A lysine on one strand of the target, its charge met by aspartates from the antibody's light chain, is the landmark of this site. The target is a CBM39 domain-containing protein from Photinus pyralis, and the binder is an antibody Fv. All structures and effects on binding are computed, not measured.

Target sequence: MVRFKLAFLFIALLLLGGRRCCELKVSAFRAYQNNFVVFEITYEGSPRSIAIRLGVDQPVLNIENVNRIESSRNKVSRHGVNLQPLHLRVGDKIYYKLFMETQDGRGNCETATESFQIQEIKILNRN

Starting design: VH: EVQLLESGGGLVRPGGSLRLSCAASEFPIEDSAMVWVRQAPGKGLEWVSAISRRRRRTYYADSVKSRFTISRDNSKNTLYLQMNSLRAEDTAVYYCARLDLENGKIEELWGRGTLVTVSS VL: QSVLTQPPSVSAAPGQKVAVSCSGSSSNTGGPDFSWYQQLPGTAPKLLIYDSRRRASGIPDRFSGSKSGTSATLGITGLQTGDEADYYCGTAGDNRNGYVFGGGTRLTVL

The two are predicted to dock like this:
Amino acid sequence: MVRFKLAFLFIALLLLGGRRCCELKVSAFRAYQNNFVVFEITYEGSPRSIAIRLGVDQPVLNIENVNRIESSRNKVSRHGVNLQPLHLRVGDKIYYKLFMETQDGRGNCETATESFQIQEIKILNRN
Amino acid sequence: EVQLLESGGGLVRPGGSLRLSCAASEFPIEDSAMVWVRQAPGKGLEWVSAISRRRRRTYYADSVKSRFTISRDNSKNTLYLQMNSLRAEDTAVYYCARLDLENGKIEELWGRGTLVTVSS
Amino acid sequence: QSVLTQPPSVSAAPGQKVAVSCSGSSSNTGGPDFSWYQQLPGTAPKLLIYDSRRRASGIPDRFSGSKSGTSATLGITGLQTGDEADYYCGTAGDNRNGYVFGGGTRLTVL
Repeated sequence: MVRFKLAFLFIALLLLGGRRCCELKVSAFRAYQNNFVVFEITYEGSPRSIAIRLGVDQPVLNIENVNRIESSRNKVSRHGVNLQPLHLRVGDKIYYKLFMETQDGRGNCETATESFQIQEIKILNRN
Repeated sequence: EVQLLESGGGLVRPGGSLRLSCAASEFPIEDSAMVWVRQAPGKGLEWVSAISRRRRRTYYADSVKSRFTISRDNSKNTLYLQMNSLRAEDTAVYYCARLDLENGKIEELWGRGTLVTVSS
Repeated sequence: QSVLTQPPSVSAAPGQKVAVSCSGSSSNTGGPDFSWYQQLPGTAPKLLIYDSRRRASGIPDRFSGSKSGTSATLGITGLQTGDEADYYCGTAGDNRNGYVFGGGTRLTVL
């Protein structure tokens, strides 16, 4: 019976105490003249929510917090974060963490603090 | 060696001013976020101020806002805290610190502190 | 703004383990990110834990951090007399409100 392994899997899950953290990462980052930054986030599974916490040029103090992100399987849409009144410049470093809640409620998934250095500032109204 | 050294502390009367210095050795001070943290005698730590990489952004605790100014001089590789309108409750050891975070690793470097005493 | 509450003191014998708690509140999504600092007598603070769970460079694995909601715990196992120090938690304040330290916890190793 294929499901003899159900009992074994159940025991293994109890011994391990839960699930590993999600495959949550930023795949693209864009900065714009009007002080928006846009994150493109990849993930696996079916998240209830994904949030971003970030700081500009320092890793300690929060500047902006929380964006609910509509999820799709294995891809996320772009999401803008308004950083006014801060002025973004080439060379600014964005420190960020990502947080995901899963639909099964097995706990939050969060990343380490990571950073991205702005190489260019894009024009939002080019098209 | 890589280090931070504070100076400029001392005794000052209420309403007076002091400028603290934090000299950096063997790394460019502009490449890191820098903070001031103080500790009143026998008390806990209190964050005072921060300056982002490359002087772009400054941050202050409410207790010191408008009275204190953080700055740095990259040609002298030195961080400053200008303290005006000093009050007795500003009495503390003042530490400077460098905060680096690259690729998930954090490195902090603290100075040894300098004592500021505000007293009649 | 958030206030971080720590017990004033904890104690345990050498070789034992101890936990230092830190309680706060936060409107940040995901709750606070906690750091933990050790301050040996007469010295500057030293970072132990950042991102709530990650050890700073050079910190032995007998130091650990965890969080649940808006509370954090610093765990120390295999206590040594050299661990006798003040321990502070810290977190960024909500919405650009600076940084906050807890009141500190004095660890005595008896």

Binder residues are marked HC for the heavy chain or LC for the light chain, and unmarked residues belong to the target. Numbering runs sequentially along each chain, without an antibody numbering scheme. Each round mutates the reference, meaning the best design so far.

## Round 1: LC Arg96

Histidine goes in place of LC Arg96 in CDR-L3. The arginine lies against Ile63 and hydrogen-bonds to the target backbone at Asn62, Ile63 and Gln84. The variant is predicted to bind less strongly than the reference and is dropped.

Histidine finds no lasting contact, the pose shifts, and HC Arg53 loses its salt bridge to Asp57. The shorter side chain probably cannot reach the backbone groups that arginine holds.

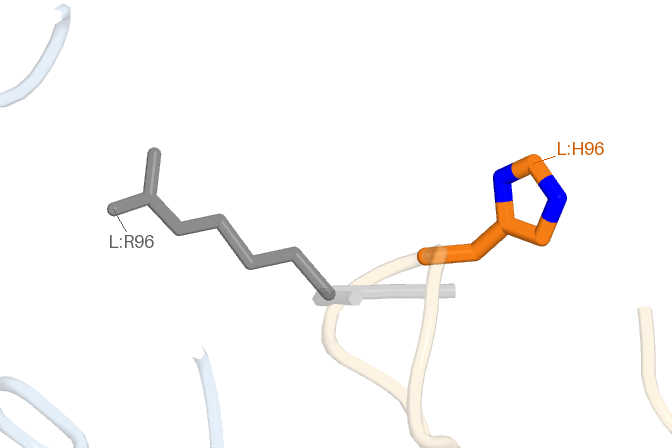
Histidine (orange) in place of LC Arg96 (gray), with the old binder laid onto the new pose and no target residue, blue in other close-ups, near enough to draw. In every panel, a dashed line is a polar contact in that particular model; the discussion ignores those that don't recur across predictions.

## Round 2: LC Pro32

Aspartate takes the place of LC Pro32, a CDR-L1 residue that only grazes Arg53. The computed effect on binding is unfavorable, so proline stays.

The aspartate has no steady partner, and LC Asn28 and LC Thr29 lose contacts with Arg53. Proline's rigid ring may serve mainly to shape the loop for its neighbors.

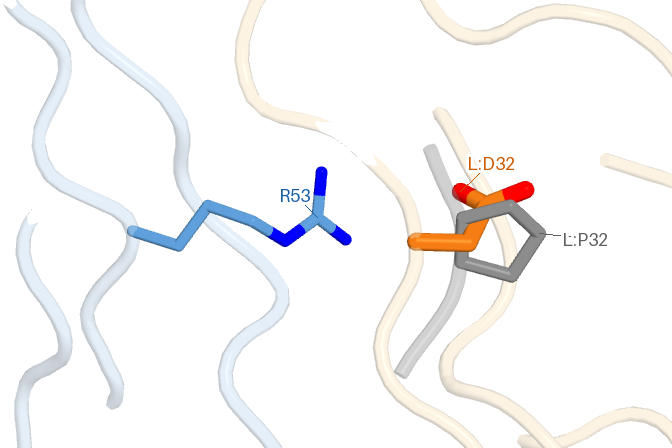
Aspartate in place of LC Pro32, with target Arg53.

## Round 3: HC Tyr59

Phenylalanine in place of HC Tyr59 removes the hydroxyl from a CDR-H2 ring that rests on Gln58, Leu61 and Ile63. With this mutation, the modelled complex stays about as strong as before, and the reference is unchanged.

Phenylalanine keeps only Leu61. HC Arg57 loses its salt bridges to Asp57 and Asp92, while HC Leu101 gains contact with Ser115. The contacts do not explain why these losses cost so little.

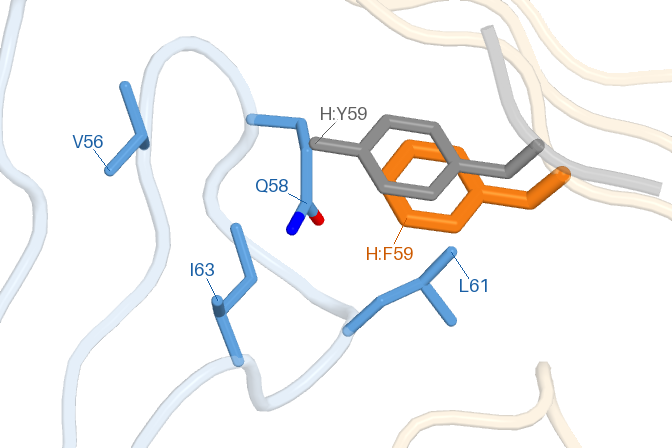
Phenylalanine in place of HC Tyr59, with target Val56, Gln58, Leu61 and Ile63.

## Round 4: LC Asp51

Phenylalanine goes in place of LC Asp51 in CDR-L2. The aspartate forms a salt bridge with Lys97, the landmark lysine, and hydrogen-bonds to both the backbone and side chain of Thr113. Next to the reference, the variant is predicted to bind far worse, and it is discarded.

No reliable pose emerges, so new contacts cannot be read. A bulky nonpolar ring offers neither the charge nor the hydrogen-bond acceptors of a carboxylate, which is the likely cause.

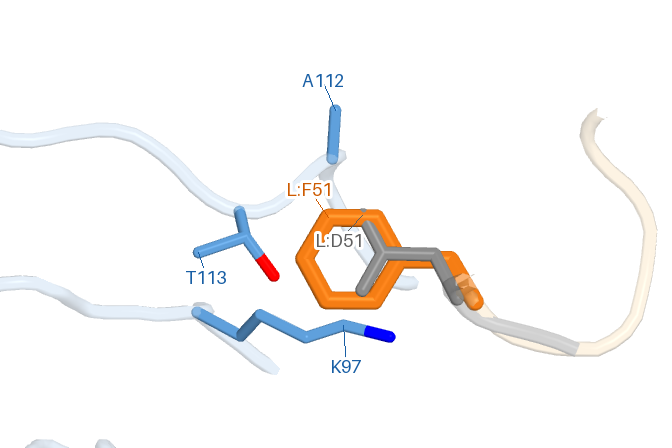
Phenylalanine in place of LC Asp51, laid onto the earlier design's pose, with target Lys97, Ala112 and Thr113.

## Round 5: HC Gly104

Isoleucine takes the place of HC Gly104, which brushes Thr113 from CDR-H3. In silico, the mutation should lower affinity for the target, so glycine is kept.

Isoleucine makes no persistent contact, and HC Leu99 comes away from Val60. A branched side chain may restrict a loop conformation that glycine allows.

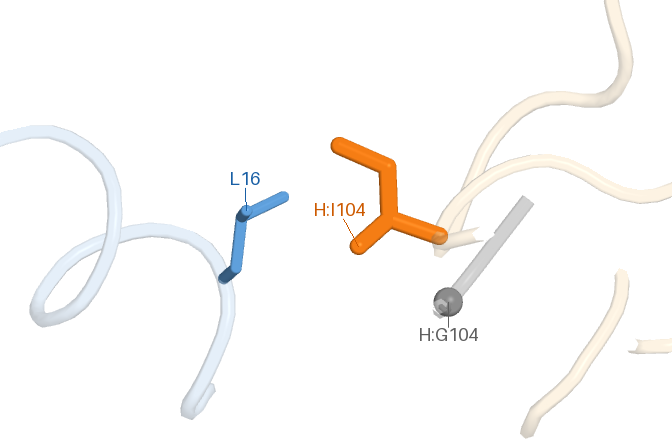
Isoleucine in place of HC Gly104, with target Leu16 and the old binder laid onto the new pose.

## Round 6: LC Arg96

Tryptophan goes in place of LC Arg96, the residue that lies on Ile63 and bonds to the backbone of Asn62, Ile63 and Gln84. From the prediction, it seems that this variant binds less strongly than the reference, and arginine remains.

The ring settles on Pro59 and Leu61 in a shifted pose. CDR-H3 gains some packing, but HC Arg57 loses its bonds to Asp57 and His87. Both histidine and tryptophan move the binder, suggesting that arginine's reach and hydrogen bonding help set its orientation.

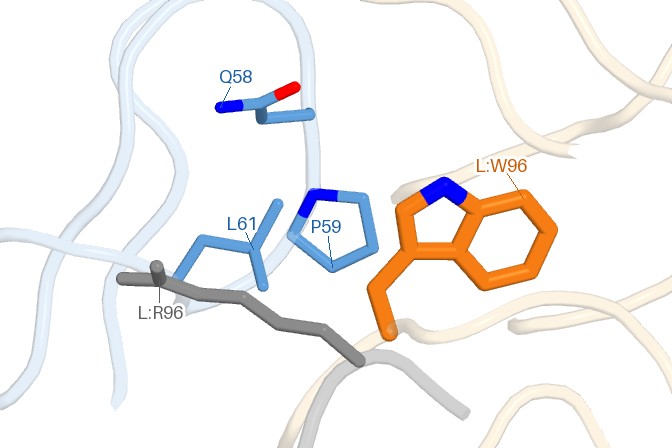
Tryptophan in place of LC Arg96, with target Gln58, Pro59 and Leu61 and the old binder laid onto the new pose.

## Round 7: HC Leu99 and LC Gly31

This round puts histidine in place of HC Leu99 in CDR-H3 and phenylalanine in place of LC Gly31 in CDR-L1. The leucine touches Val60, and the glycine's backbone hydrogen-bonds to Arg53. Their joint effect on predicted binding is favorable, and the variant becomes the reference.

HC His99 touches Pro59 as well as Val60. LC Phe31 keeps the backbone bond and spreads over Ala51, Val66, Phe99 and Glu101, although LC Asn28 and LC Thr29 give up some packing. Covering this largely nonpolar strand surface plausibly helps, but neither mutation is tested alone.

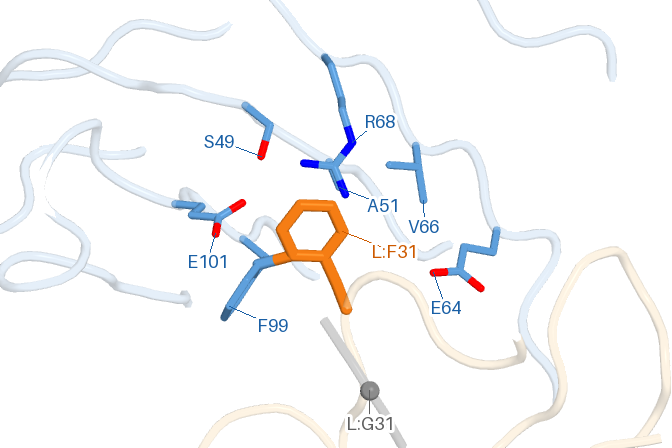
Phenylalanine in place of LC Gly31, with target residues including Ala51, Val66, Phe99 and Glu101.

## Round 8: LC Asp51

Histidine takes the place of LC Asp51, which still bonds to Lys97 and Thr113 and now also touches Ala112. Owing to this mutation, the modelled complex weakens greatly, so aspartate is retained.

Again the binder cannot be placed with confidence. Histidine can form hydrogen bonds yet fares like phenylalanine, which points to a need for negative charge, small size or both.

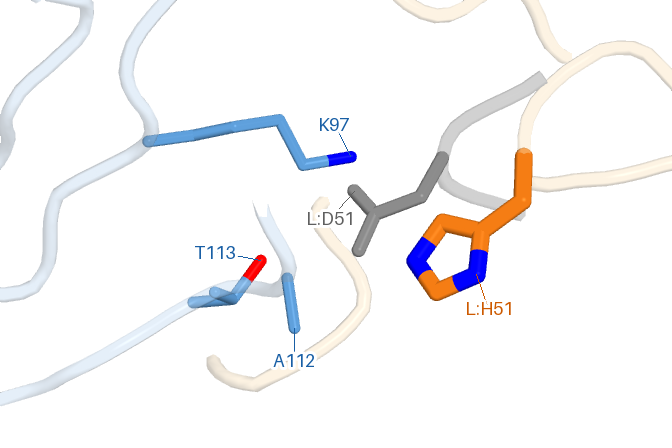
Histidine in place of LC Asp51, with target Lys97, Ala112 and Thr113.

## Round 9: HC Ala33 and LC Phe31

Valine goes in place of HC Ala33, which meets Gln58 from CDR-H1, and leucine in place of LC Phe31, which covers Ala51, Val66, Phe99 and Glu101. Next to the reference, the variant is expected to bind far worse, and neither mutation is kept.

Valine still meets Gln58. Leucine keeps the backbone bond to Arg53 but lies against Phe99 alone. Reduced coverage of that patch is a likely cost, though crowding by valine could also contribute.

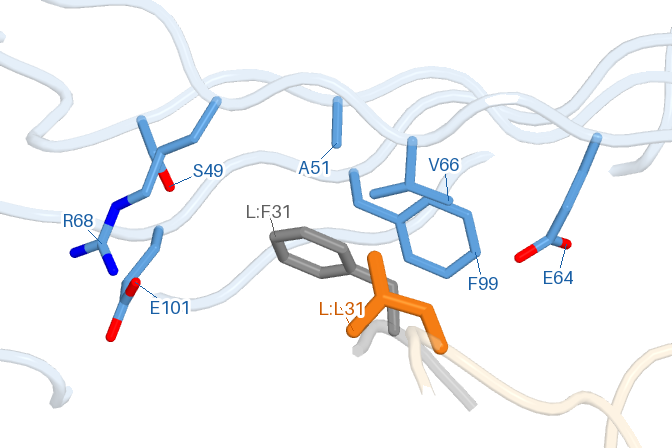
Leucine in place of LC Phe31, with target residues including Ala51, Val66, Phe99 and Glu101.

## Round 10: HC Ile106

Valine in place of HC Ile106 shortens a CDR-H3 side chain that only skims Pro59. In silico, this should lower affinity sharply, so isoleucine stays.

Valine has no steady target contact, and the light chain loses packing against Val66, Lys97 and Asn62. The local contacts do not explain so large an effect. Isoleucine may support the arrangement of the binding loops from within.

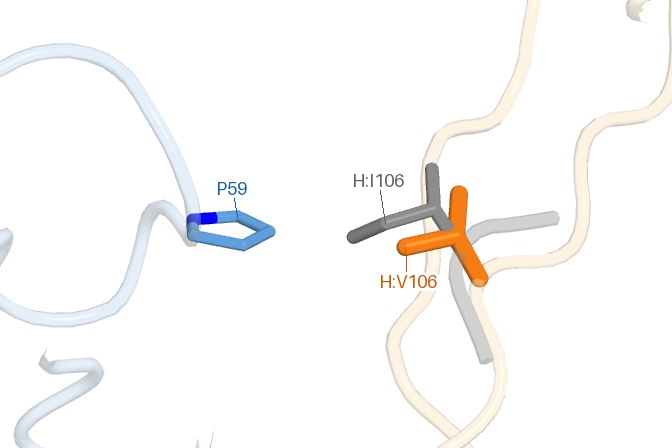
Valine in place of HC Ile106, with target Pro59.

## Round 11: HC Ser52

Glycine takes the place of HC Ser52, which sits against Asp57 and Gln58 in CDR-H2. The variant is predicted to bind more strongly than the reference and replaces it.

Glycine itself makes only faint contact with those residues. However, HC Tyr59 now reaches Ile63, HC Ile106 settles on Pro59, and LC Phe31 trades Val66 for Met100. Removing the side chain may give the target loop room to seat better against the surrounding binder.

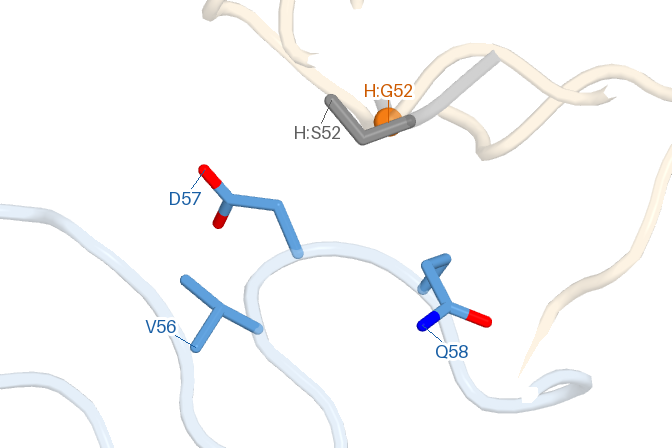
Glycine in place of HC Ser52, with target Val56, Asp57 and Gln58.

## Round 12: LC Ser27 and LC Gly93

Glutamate goes in place of LC Ser27, which hydrogen-bonds to Arg53 from CDR-L1, and histidine in place of LC Gly93, which grazes Asn62 from CDR-L3. The computed effect on binding is unfavorable, and both are dropped.

Glutamate loses the hydrogen bond without forming a salt bridge, and histidine still only grazes Asn62. The newly gained contacts with Ile63 and Met100 also disappear. Either larger side chain could be disturbing the fit.

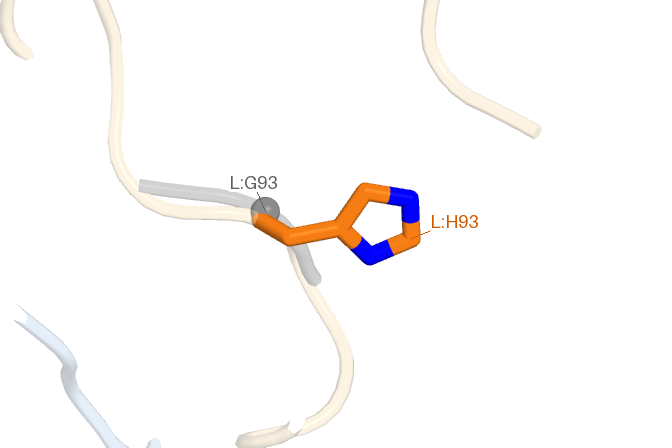
Histidine in place of LC Gly93, with no target residue near enough to draw.

## Round 13: HC Arg53

Tyrosine takes the place of HC Arg53 in CDR-H2. The arginine forms a salt bridge and a backbone hydrogen bond with Asp57, and also lies against the positively charged Lys93. Owing to this mutation, the modelled complex strengthens, and the variant becomes the reference.

Tyrosine keeps the backbone bond and the contact with Asp57 and Lys93, and adds a hydrogen bond to Gln117. Nearby, HC Tyr59 leaves Leu61 and Ile63 and bonds to the Val56 backbone. Relief of charge repulsion, together with the new bonds, probably outweighs the lost salt bridge.

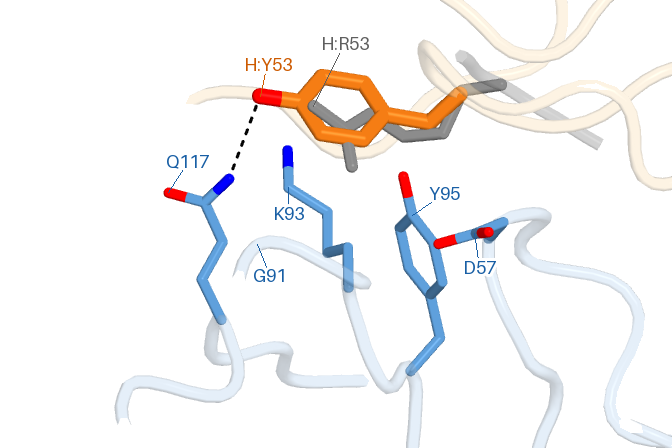
Tyrosine in place of HC Arg53, with target Asp57, Gly91, Lys93, Tyr95 and Gln117.

## Round 14: HC Arg56 and LC Arg54

Aspartate goes in place of HC Arg56 in CDR-H2, which has no stable target contact in this reference. Tyrosine goes in place of LC Arg54 in CDR-L2, which touches Ala112. Next to the reference, the variant is predicted to bind worse, so both arginines remain.

Aspartate finds no partner, and tyrosine keeps the Ala112 contact. Elsewhere, LC Phe31 loses a backbone hydrogen bond to Glu64 while LC Arg96 gains a bond to the Gln84 backbone. These changes neither explain the result clearly nor single out one mutation.

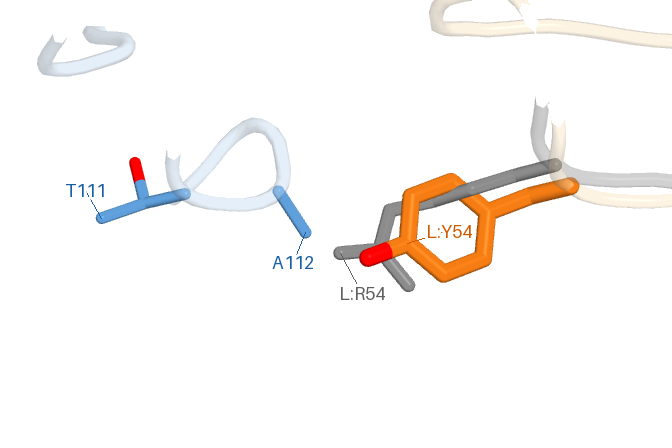
Tyrosine in place of LC Arg54, with target Thr111 and Ala112.

## The final design and what the target favors

The best design is the round 13 variant, predicted to bind far better than the start. It carries glycine in place of HC Ser52, tyrosine in place of HC Arg53, histidine in place of HC Leu99 and phenylalanine in place of LC Gly31. Its interface is modelled with confidence.

Final design: VH: EVQLLESGGGLVRPGGSLRLSCAASEFPIEDSAMVWVRQAPGKGLEWVSAIGYRRRRTYYADSVKSRFTISRDNSKNTLYLQMNSLRAEDTAVYYCARHDLENGKIEELWGRGTLVTVSS VL: QSVLTQPPSVSAAPGQKVAVSCSGSSSNTGFPDFSWYQQLPGTAPKLLIYDSRRRASGIPDRFSGSKSGTSATLGITGLQTGDEADYYCGTAGDNRNGYVFGGGTRLTVL

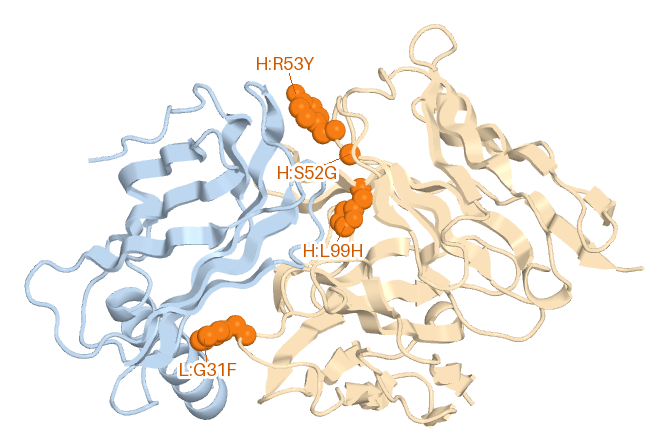
The whole final complex, with the target pale blue, the binder pale orange and the side chains that differ from the start as orange spheres.

On the light chain, the predictions favor a small acidic residue facing Lys97 and Thr113, as LC Asp51 provides, with LC Asp33 also pairing with the lysine. They favor the long, hydrogen-bonding LC Arg96 near Ile63. They also appear to favor a broad aromatic ring, LC Phe31, over Ala51, Val66 and Phe99, although that position is only ever changed alongside another.

On the heavy chain, they favor room at HC Gly52 and a neutral, hydrogen-bonding aromatic, HC Tyr53, beside Lys93. HC Arg55 and HC Arg57 supply positive charge near Asp57 and Asp92, while HC His99 meets Pro59 and HC Leu101 covers Tyr95 and Thr113. These last roles rest on the modelled structure, since none is tested alone.

The predictions argue most strongly against rings in place of LC Asp51 and against shortening HC Ile106. They also disfavor rings in place of LC Arg96, aspartate in place of LC Pro32 and isoleucine in place of HC Gly104. Residues that hardly touch this target may still hold the loops in position, so they should not be assumed free to change.